Substitutions in a minibinder against GDP-mannose pyrophosphatase

The target is GDP-mannose pyrophosphatase from Hahellaceae.

Target sequence: MSDSPEINPWRTLSSNQVYVNPWIQVEHREVIAPTGKPGIYGVVHMKNKAVGIVPVDDEGHTWLVGQYRYATECYSWEIPMGGAPHDEWTADAARRELQEETGLIADELSELMRLHTSNCVTDEQGVVYVARMLTQVGWNPDETEELKVRRLPLQEAVSMALSGAITDAISVAALLKIALQHPEWLTQSEQG

Starting binder sequence: MKLDPEEQREFKRLLRKYIGEGVLSFRRLEAAIKEHGTQEELDILKRYLEKYFPAFYNRHIKR

Modelled complex:
């Protein structure tokens, strides 16, 4: 038994790659669990960080991106999001992905949160930025990726997260955190 | 476009030197370098933005 909760109580006896493609690597590991019992552990390594962006303009509006998600077999409304190679600065990736998916550029970015998306199975890291001082650069990049883009009141996006109309975990966490930190942004479009 | 790690590190050094790592603003960085920095530092910023963020560069930086 570990003397401290910060010290890793797991032992890895062996690790074998059982699948790889351009986006993920899956390992089968033989381990000793914290209880001292031998066991197995499957780990999914993501080759990219997940980078999300919540754009919020001066009218209290945000943008969501809609697309059909192959893995979950459903249409999904999400904050703008993309992958960043581990050697790319996530702030640069955020600006790139925002423009690619919505046509927006932002002068100001600030980090909203860092998170693990499903820490029992994957080491995927997520980073979310808030983007302010937005400019639409007059093109529609969603036509090349078959994305839909929707500008809507931030309060409506938050309501979608609350109701389960949005089910992407990063999107839900980001929208709810913004609602708690910036309640004034939720009322701007209704009050003016 | 493939990010050059050396260009990224150089750009991050300018950010850290002039505006820190809180709110990341290209225009504030440009203003700070114009006021307190060198022409070479300004050229580094402009080349980075032109290469990696050309829409921002053309809209807000290039005259």
């Amino acid at each position: 038994m570990s003397d401290s909760p910060e010290i890793n109580p797991w032992r890895t006896l062996s690790s074998n790659q059982v699948y790889v493609n351009p986006w993920i690597q899956v390992e089968h590991r033989e381990v000793i669990a914290p209880t001292g019992k031998p066991g197995i552990y499957g780990v999914v390594h993501m080759k990219n960080k997940a980078v999300g962006i919540v754009p919020v303009d001066d009218e209290g509006h945000t943008w969501l991106v809609g697309q059909y998600r192959y893995a979950t077999e459903c249409y999904s409304w999400e904050i703008p999001m993309g992958g960043a190679p581990h050697d790319e600065w996530t702030a640069d990736a955020a600006r790139r992905e925002l423009q690619e998916e919505t046509g927006l550029i932002a002068d100001e970015l600030s980090e909203l949160m860092r998170l693990h998306t499903s820490n029992c199975v994957t080491d995927e890291q997520g980073v979310v930025y808030v983007a302010r001082m937005l400019t639409q650069v007059g093109w529609n990049p969603d036509e090349t990726e078959e994305l839909k883009v929707r500008r809507l009141p931030l309060q409506e996006a938050v309501s979608m997260a609350l109701s389960g109309a949005i089910t992407d975990a990063i999107s839900v966490a980001a929208l709810l955190k913004i609602a708690l930190q910036h309640p004034e942004w939720l009322t701007q479009s209704e009050q003016g | 476009m493939k990010l050059d790690p050396e260009e990224q590190r150089e750009f991050k050094r300018l950010l850290r030197k002039y505006i820190g790592e809180g709110v990341l603003s290209f225009r504030r960085l440009e203003a700070a370098i114009k006021e307190h920095g060198t022409q070479e530092e300004l050229d580094i910023l402009k080349r980075y933005l032109e290469k990696y963020f050309p829409a921002f560069y053309n809209r807000h930086i290039k005259r």

All structures and binding effects described here are computed predictions, not measurements.

Candidate 1. Changing binder lysine 12 to leucine makes predicted affinity much lower. In the first helix of the starting design, Lys12 lies against Trp89 on a target loop. The variant cannot be placed reliably, so its contacts are unknown. A long, positively charged side chain may suit the indole ring better than a short, branched one.

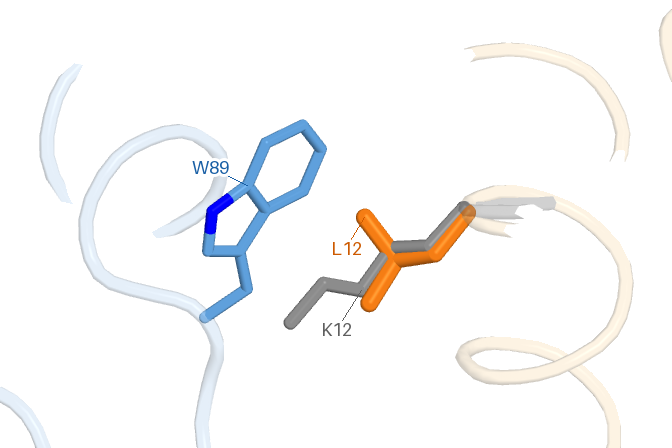
Lysine 12 to leucine near target Trp89, overlaid on the earlier pose, with the old side chain gray, the new one orange and target residues blue. Here and below, any dashes link polar atoms that lie close in one sampled model; the text follows the consensus of the predictions, so the two can differ.

Candidate 2. With binder glutamine 8 changed to tyrosine, predicted affinity is lower. Gln8, a turn earlier in the same helix, also touches target Trp89. No dependable binding mode emerges with tyrosine, whose rigid ring may fit beside this loop less readily than a flexible amide.

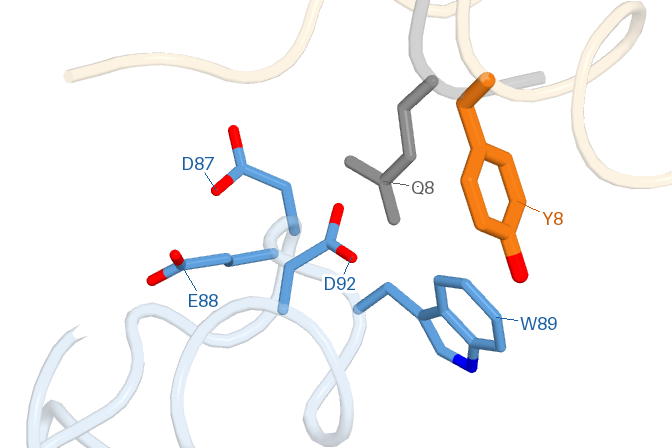
Glutamine 8 to tyrosine, with target Asp87, Glu88, Trp89 and Asp92.

Candidate 3. Two binder substitutions, glutamine 8 to valine and glycine 22 to leucine, give much lower predicted affinity. Originally Gln8 meets target Trp89, while Gly22, in a loop, only grazes target Leu109 and Ser110. The new placement is uncertain. Valine lacks glutamine's reach and polarity, and leucine restricts a flexible backbone, but their effects cannot be separated.

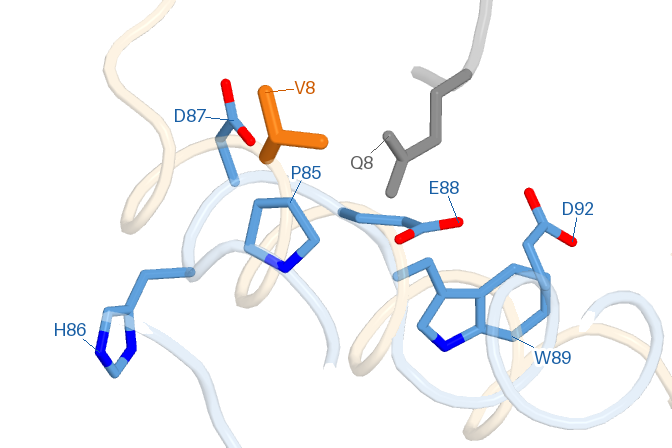
Glutamine 8 to valine, overlaid on the earlier pose, with target Pro85 through Trp89 and Asp92.

Candidate 4. Binder serine 25 to arginine leaves predicted affinity much lower. Ser25, just before the second helix, hydrogen-bonds to Asp107 on a target strand. Arginine offers a complementary charge, yet the complex has no well-defined arrangement. The site probably needs a small, precisely placed polar group more than a positive charge.

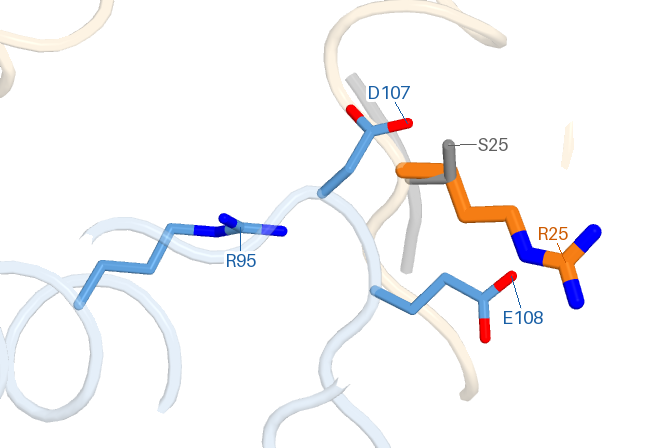
Serine 25 to arginine, with target Arg95, Asp107 and Glu108.

Candidate 5. When binder leucine 24 changes to aspartate, predicted affinity is much lower. This loop leucine rests against target Trp89, and its backbone hydrogen-bonds to target Arg95 and the backbone of Leu109. The variant's position is unresolved. Aspartate removes nonpolar surface and would probably be costly to shield from water here.

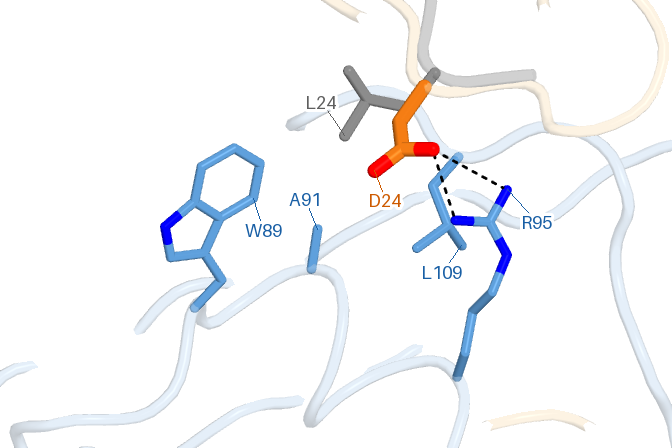
Leucine 24 to aspartate, with target Trp89, Ala91, Arg95 and Leu109.

Candidate 6. Changing binder phenylalanine 26 to glutamine gives much lower predicted affinity. At the start of the second helix, Phe26 lies against target Arg95 and makes a backbone hydrogen bond to target Asp107. No reliable complex is obtained with glutamine. An aromatic face pairs well with arginine, and its loss is a plausible cause.

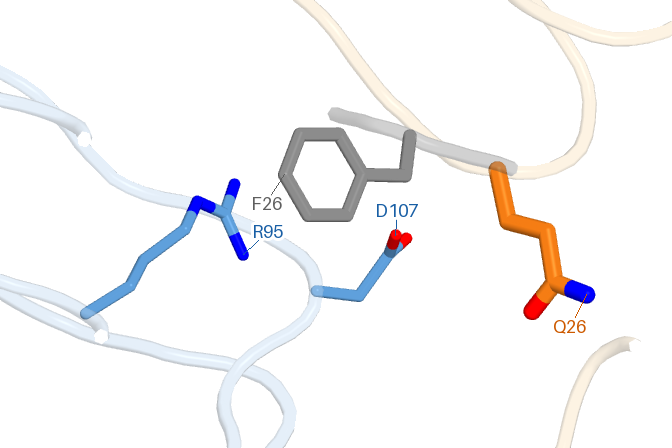
Phenylalanine 26 to glutamine, overlaid on the earlier pose, with target Arg95 and Asp107.

Candidate 7. Binder arginine 27 to lysine, together with phenylalanine 53 to leucine, makes predicted affinity much lower. Arg27, in the second helix, forms a salt bridge with target Asp107, and Phe53, in a loop, covers Asp92 and Arg95 on a target helix. The variant's contacts are undetermined. Lysine keeps the charge while leucine gives up a ring, but either change could be responsible.

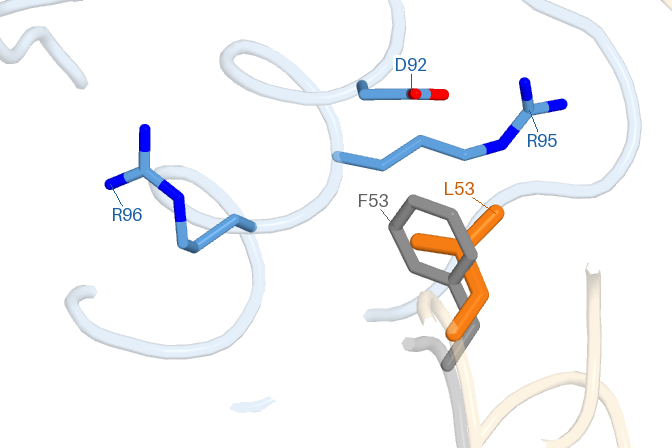
Phenylalanine 53 to leucine, with target Asp92, Arg95 and Arg96.

Candidate 8. With binder phenylalanine 56 changed to leucine, predicted affinity is much lower. From the fourth helix, Phe56 spans the target strand at Ile105, Ala106 and Asp107. The leucine variant finds no convincing placement, which suggests that this surface needs a broad ring and not merely a nonpolar group. The starting sequence remains the best design so far.

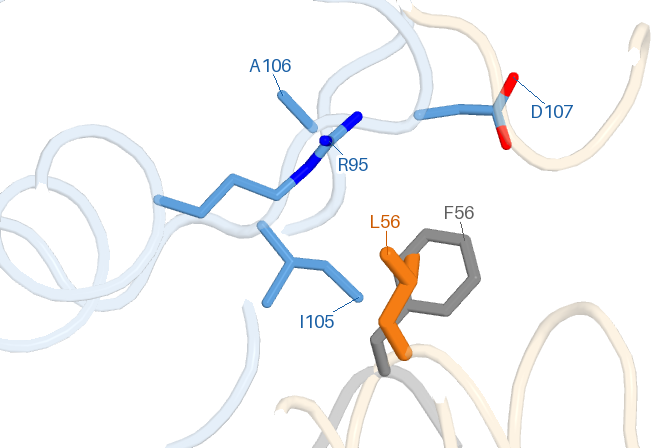
Phenylalanine 56 to leucine, with target Arg95, Ile105, Ala106 and Asp107.

Candidate 9. Binder arginine 27 to methionine gives higher predicted affinity, and the substitution is carried forward. The salt bridge to target Asp107 disappears, but Met27 still lies against that residue and keeps the backbone hydrogen bond. The charge is evidently dispensable, perhaps because an exposed salt bridge barely repays the cost of displacing water. This also points, tentatively, to the loss of binder Phe53 in candidate 7.

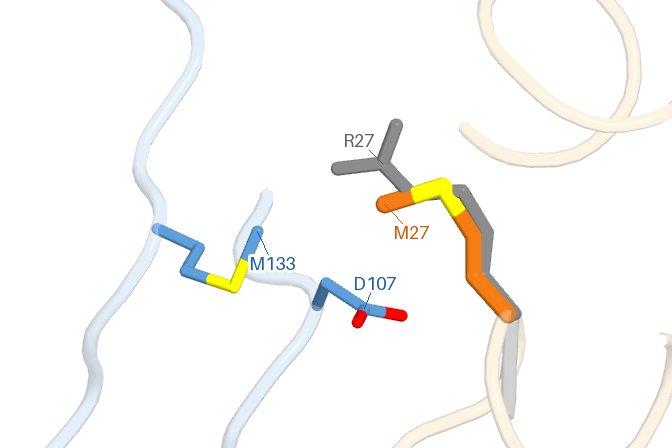
Arginine 27 to methionine, with target Asp107 and Met133.

Candidate 10. For binder leucine 24 to alanine, predicted affinity is much lower than in the best design so far. Ala24 preserves the backbone hydrogen bonds to target Arg95 and Leu109 but loses leucine's side-chain contact with target Trp89 and Leu109. Taken with the aspartate result, this suggests that nonpolar bulk is needed here and that backbone bonding alone is insufficient.

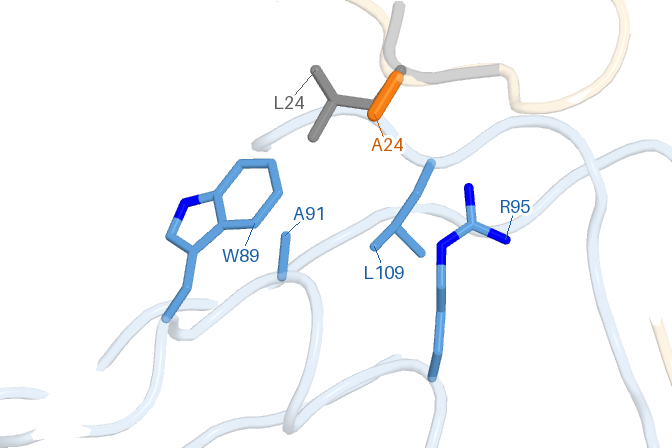
Leucine 24 to alanine, with target Trp89, Ala91, Arg95 and Leu109.

Candidate 11. Changing binder arginine 59 to tyrosine makes predicted affinity higher, and this becomes the best design so far. In the fourth helix, Arg59 touches target Thr135, whereas Tyr59 reaches both Thr135 and Val137. The ring probably covers these uncharged residues more effectively. The gain comes even though binder Gln8 loses the hydrogen bonds it makes in the preceding design to the backbone of target Asp87 and Trp89.

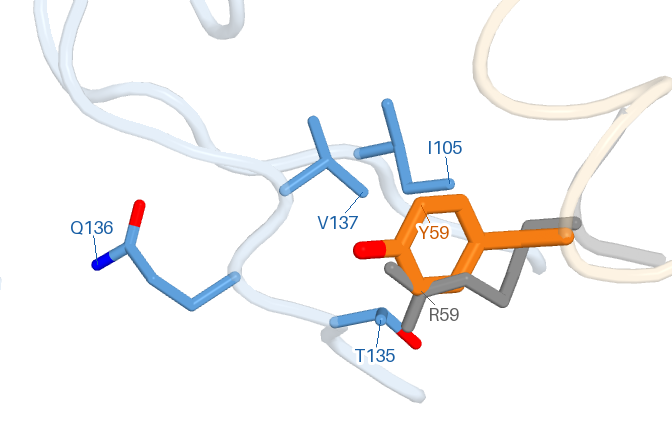
Arginine 59 to tyrosine, with target Ile105, Thr135, Gln136 and Val137.

Candidate 12. With binder valine 23 changed to glutamate, predicted affinity is lower. The loop residue Val23 sits against target Glu108, but Glu23 gives up that contact and only brushes target Leu109 and Ser110. Repulsion between the two carboxylates is a likely reason.

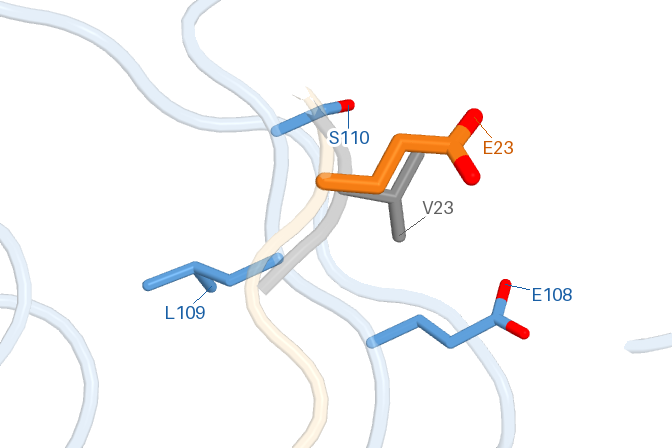
Valine 23 to glutamate, with target Glu108, Leu109 and Ser110.

Candidate 13. Binder leucine 3 to tyrosine and leucine 15 to phenylalanine together give much higher predicted affinity, and both are carried forward. Tyr3, in the opening loop, meets target Glu88 and Asp92, as leucine does. Phe15, in the first helix, keeps the contact with target Trp89 and may add favorable interaction between aromatic rings. Binder Gln8 also regains its hydrogen bonds to the backbone of target Asp87 and Trp89 and touches Glu88. This candidate alone cannot apportion the credit.

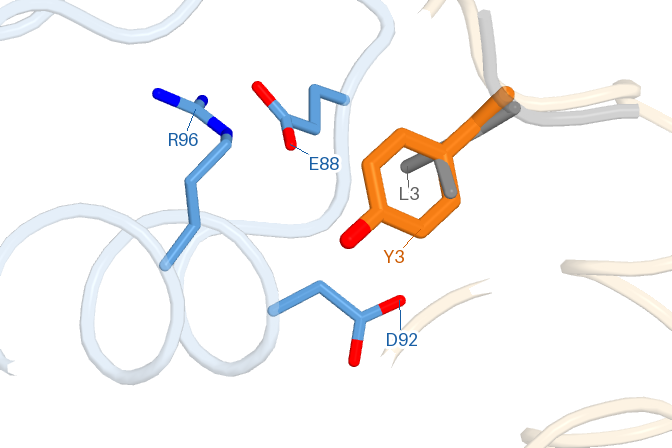
Leucine 3 to tyrosine, with target Glu88, Asp92 and Arg96.

Candidate 14. Changing binder tyrosine 3 to aspartate leaves predicted affinity about the same. The contacts with target Glu88 and Asp92 vanish, and Asp3 finds no lasting partner. Position 3 therefore seems to contribute little, making Phe15 the likelier source of the previous gain. The best design so far keeps Tyr3.

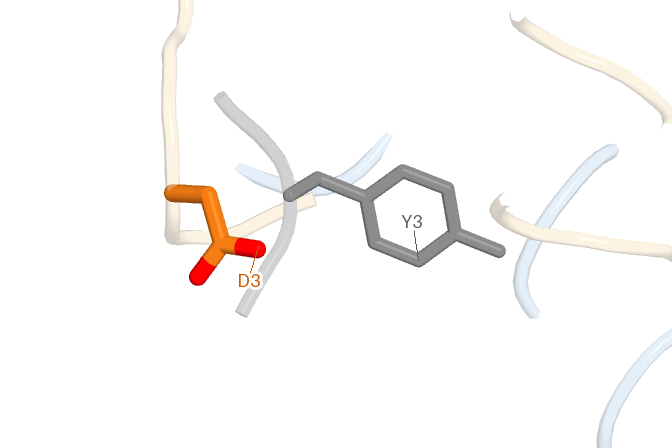
Tyrosine 3 to aspartate, with the old binder overlaid on the new pose and no target residue near enough to draw.

Candidate 15. With binder histidine 60 changed to tyrosine, predicted affinity is essentially unchanged. Both residues hydrogen-bond to target Thr135 from the fourth helix, and tyrosine also lies against target Ile105 and Thr135. The contacts do not explain why this extra surface brings no benefit. His60 stays.

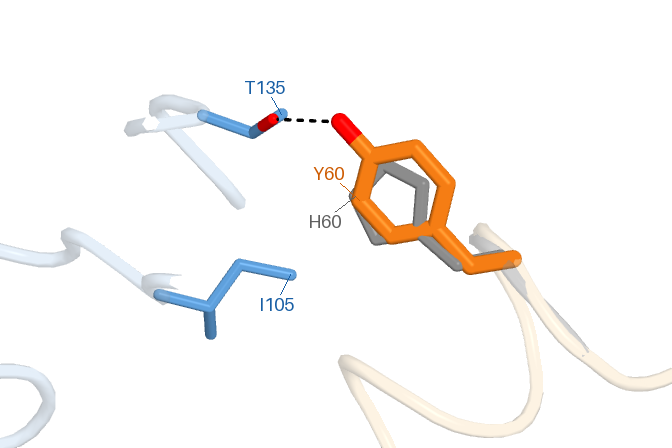
Histidine 60 to tyrosine, with target Ile105 and Thr135.

Candidate 16. Binder lysine 12 to arginine yields similar predicted affinity and is not adopted. Arg12 rests against target Trp89 as lysine does, while binder Gln8 trades its hydrogen bond to the backbone of target Asp87 for one to Asp92. Set beside the leucine result, this suggests that position 12 favors a long, positively charged side chain of either kind.

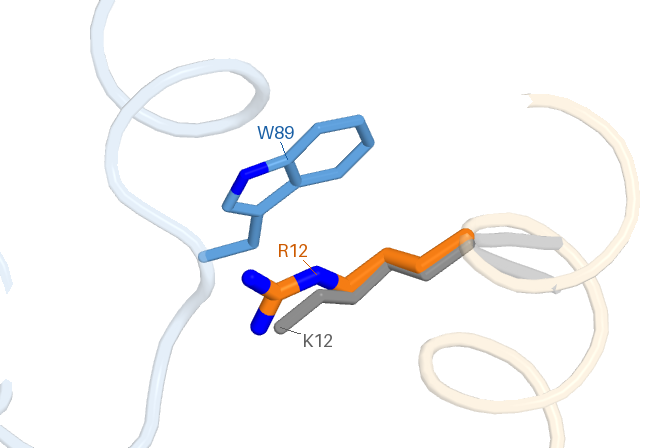
Lysine 12 to arginine, with target Trp89.

Candidate 17. For binder valine 23 to isoleucine, predicted affinity stays about level, so valine is retained. Both side chains touch target Glu108. The position appears to accept either branched, nonpolar residue, in contrast to glutamate.

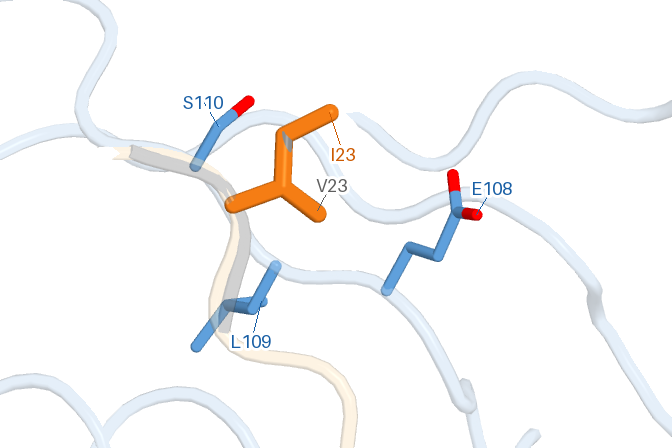
Valine 23 to isoleucine, with target Glu108, Leu109 and Ser110.

The best design overall is candidate 13, which carries leucine 3 to tyrosine, leucine 15 to phenylalanine, arginine 27 to methionine and arginine 59 to tyrosine. Its predicted affinity is much higher than that of the starting design, and its interface is modelled with confidence.

Final binder sequence: MKYDPEEQREFKRLFRKYIGEGVLSFMRLEAAIKEHGTQEELDILKRYLEKYFPAFYNYHIKR

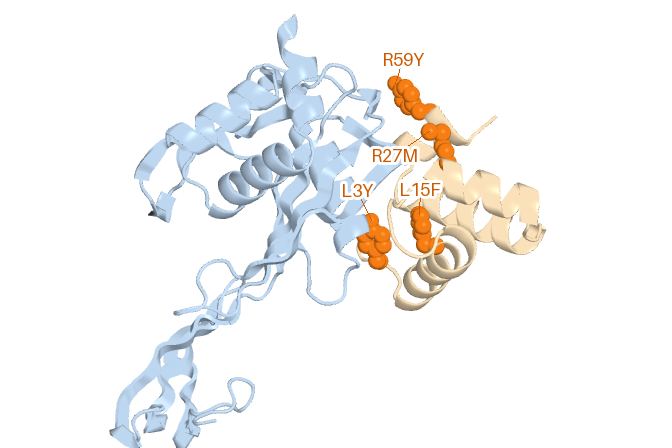
The final complex, with the target pale blue, the binder pale orange and the side chains that differ from the start as orange spheres.

Around target Trp89, the predictions favor a mostly nonpolar enclosure made of binder Phe11, Leu24 and probably a phenylalanine at 15, completed by glutamine at 8 and lysine or arginine at 12. At target Asp107, they favor the small hydrogen-bonding Ser25 and the backbone at the start of the second helix, with methionine preferred to arginine at 27. They also favor aromatic rings over the neighboring surface: binder Phe26 and probably Phe53 against target Arg95, Phe56 across target Ile105 to Asp107, and Tyr59 against target Thr135 and Val137.

Binder position 3 appears tolerant, 60 accepts histidine or tyrosine, and 23 accepts valine or isoleucine. Binder Tyr48 hydrogen-bonds to target Asp92 and Arg28 forms a salt bridge with target Glu108, but these residues, like Phe11, are untested. The predictions argue against shrinking or charging binder Leu24, removing the rings at 26 or 56, and introducing tyrosine at 8, leucine at 12, glutamate at 23 or arginine at 25. On this acidic surface, they favor a close fit over simply matching charges.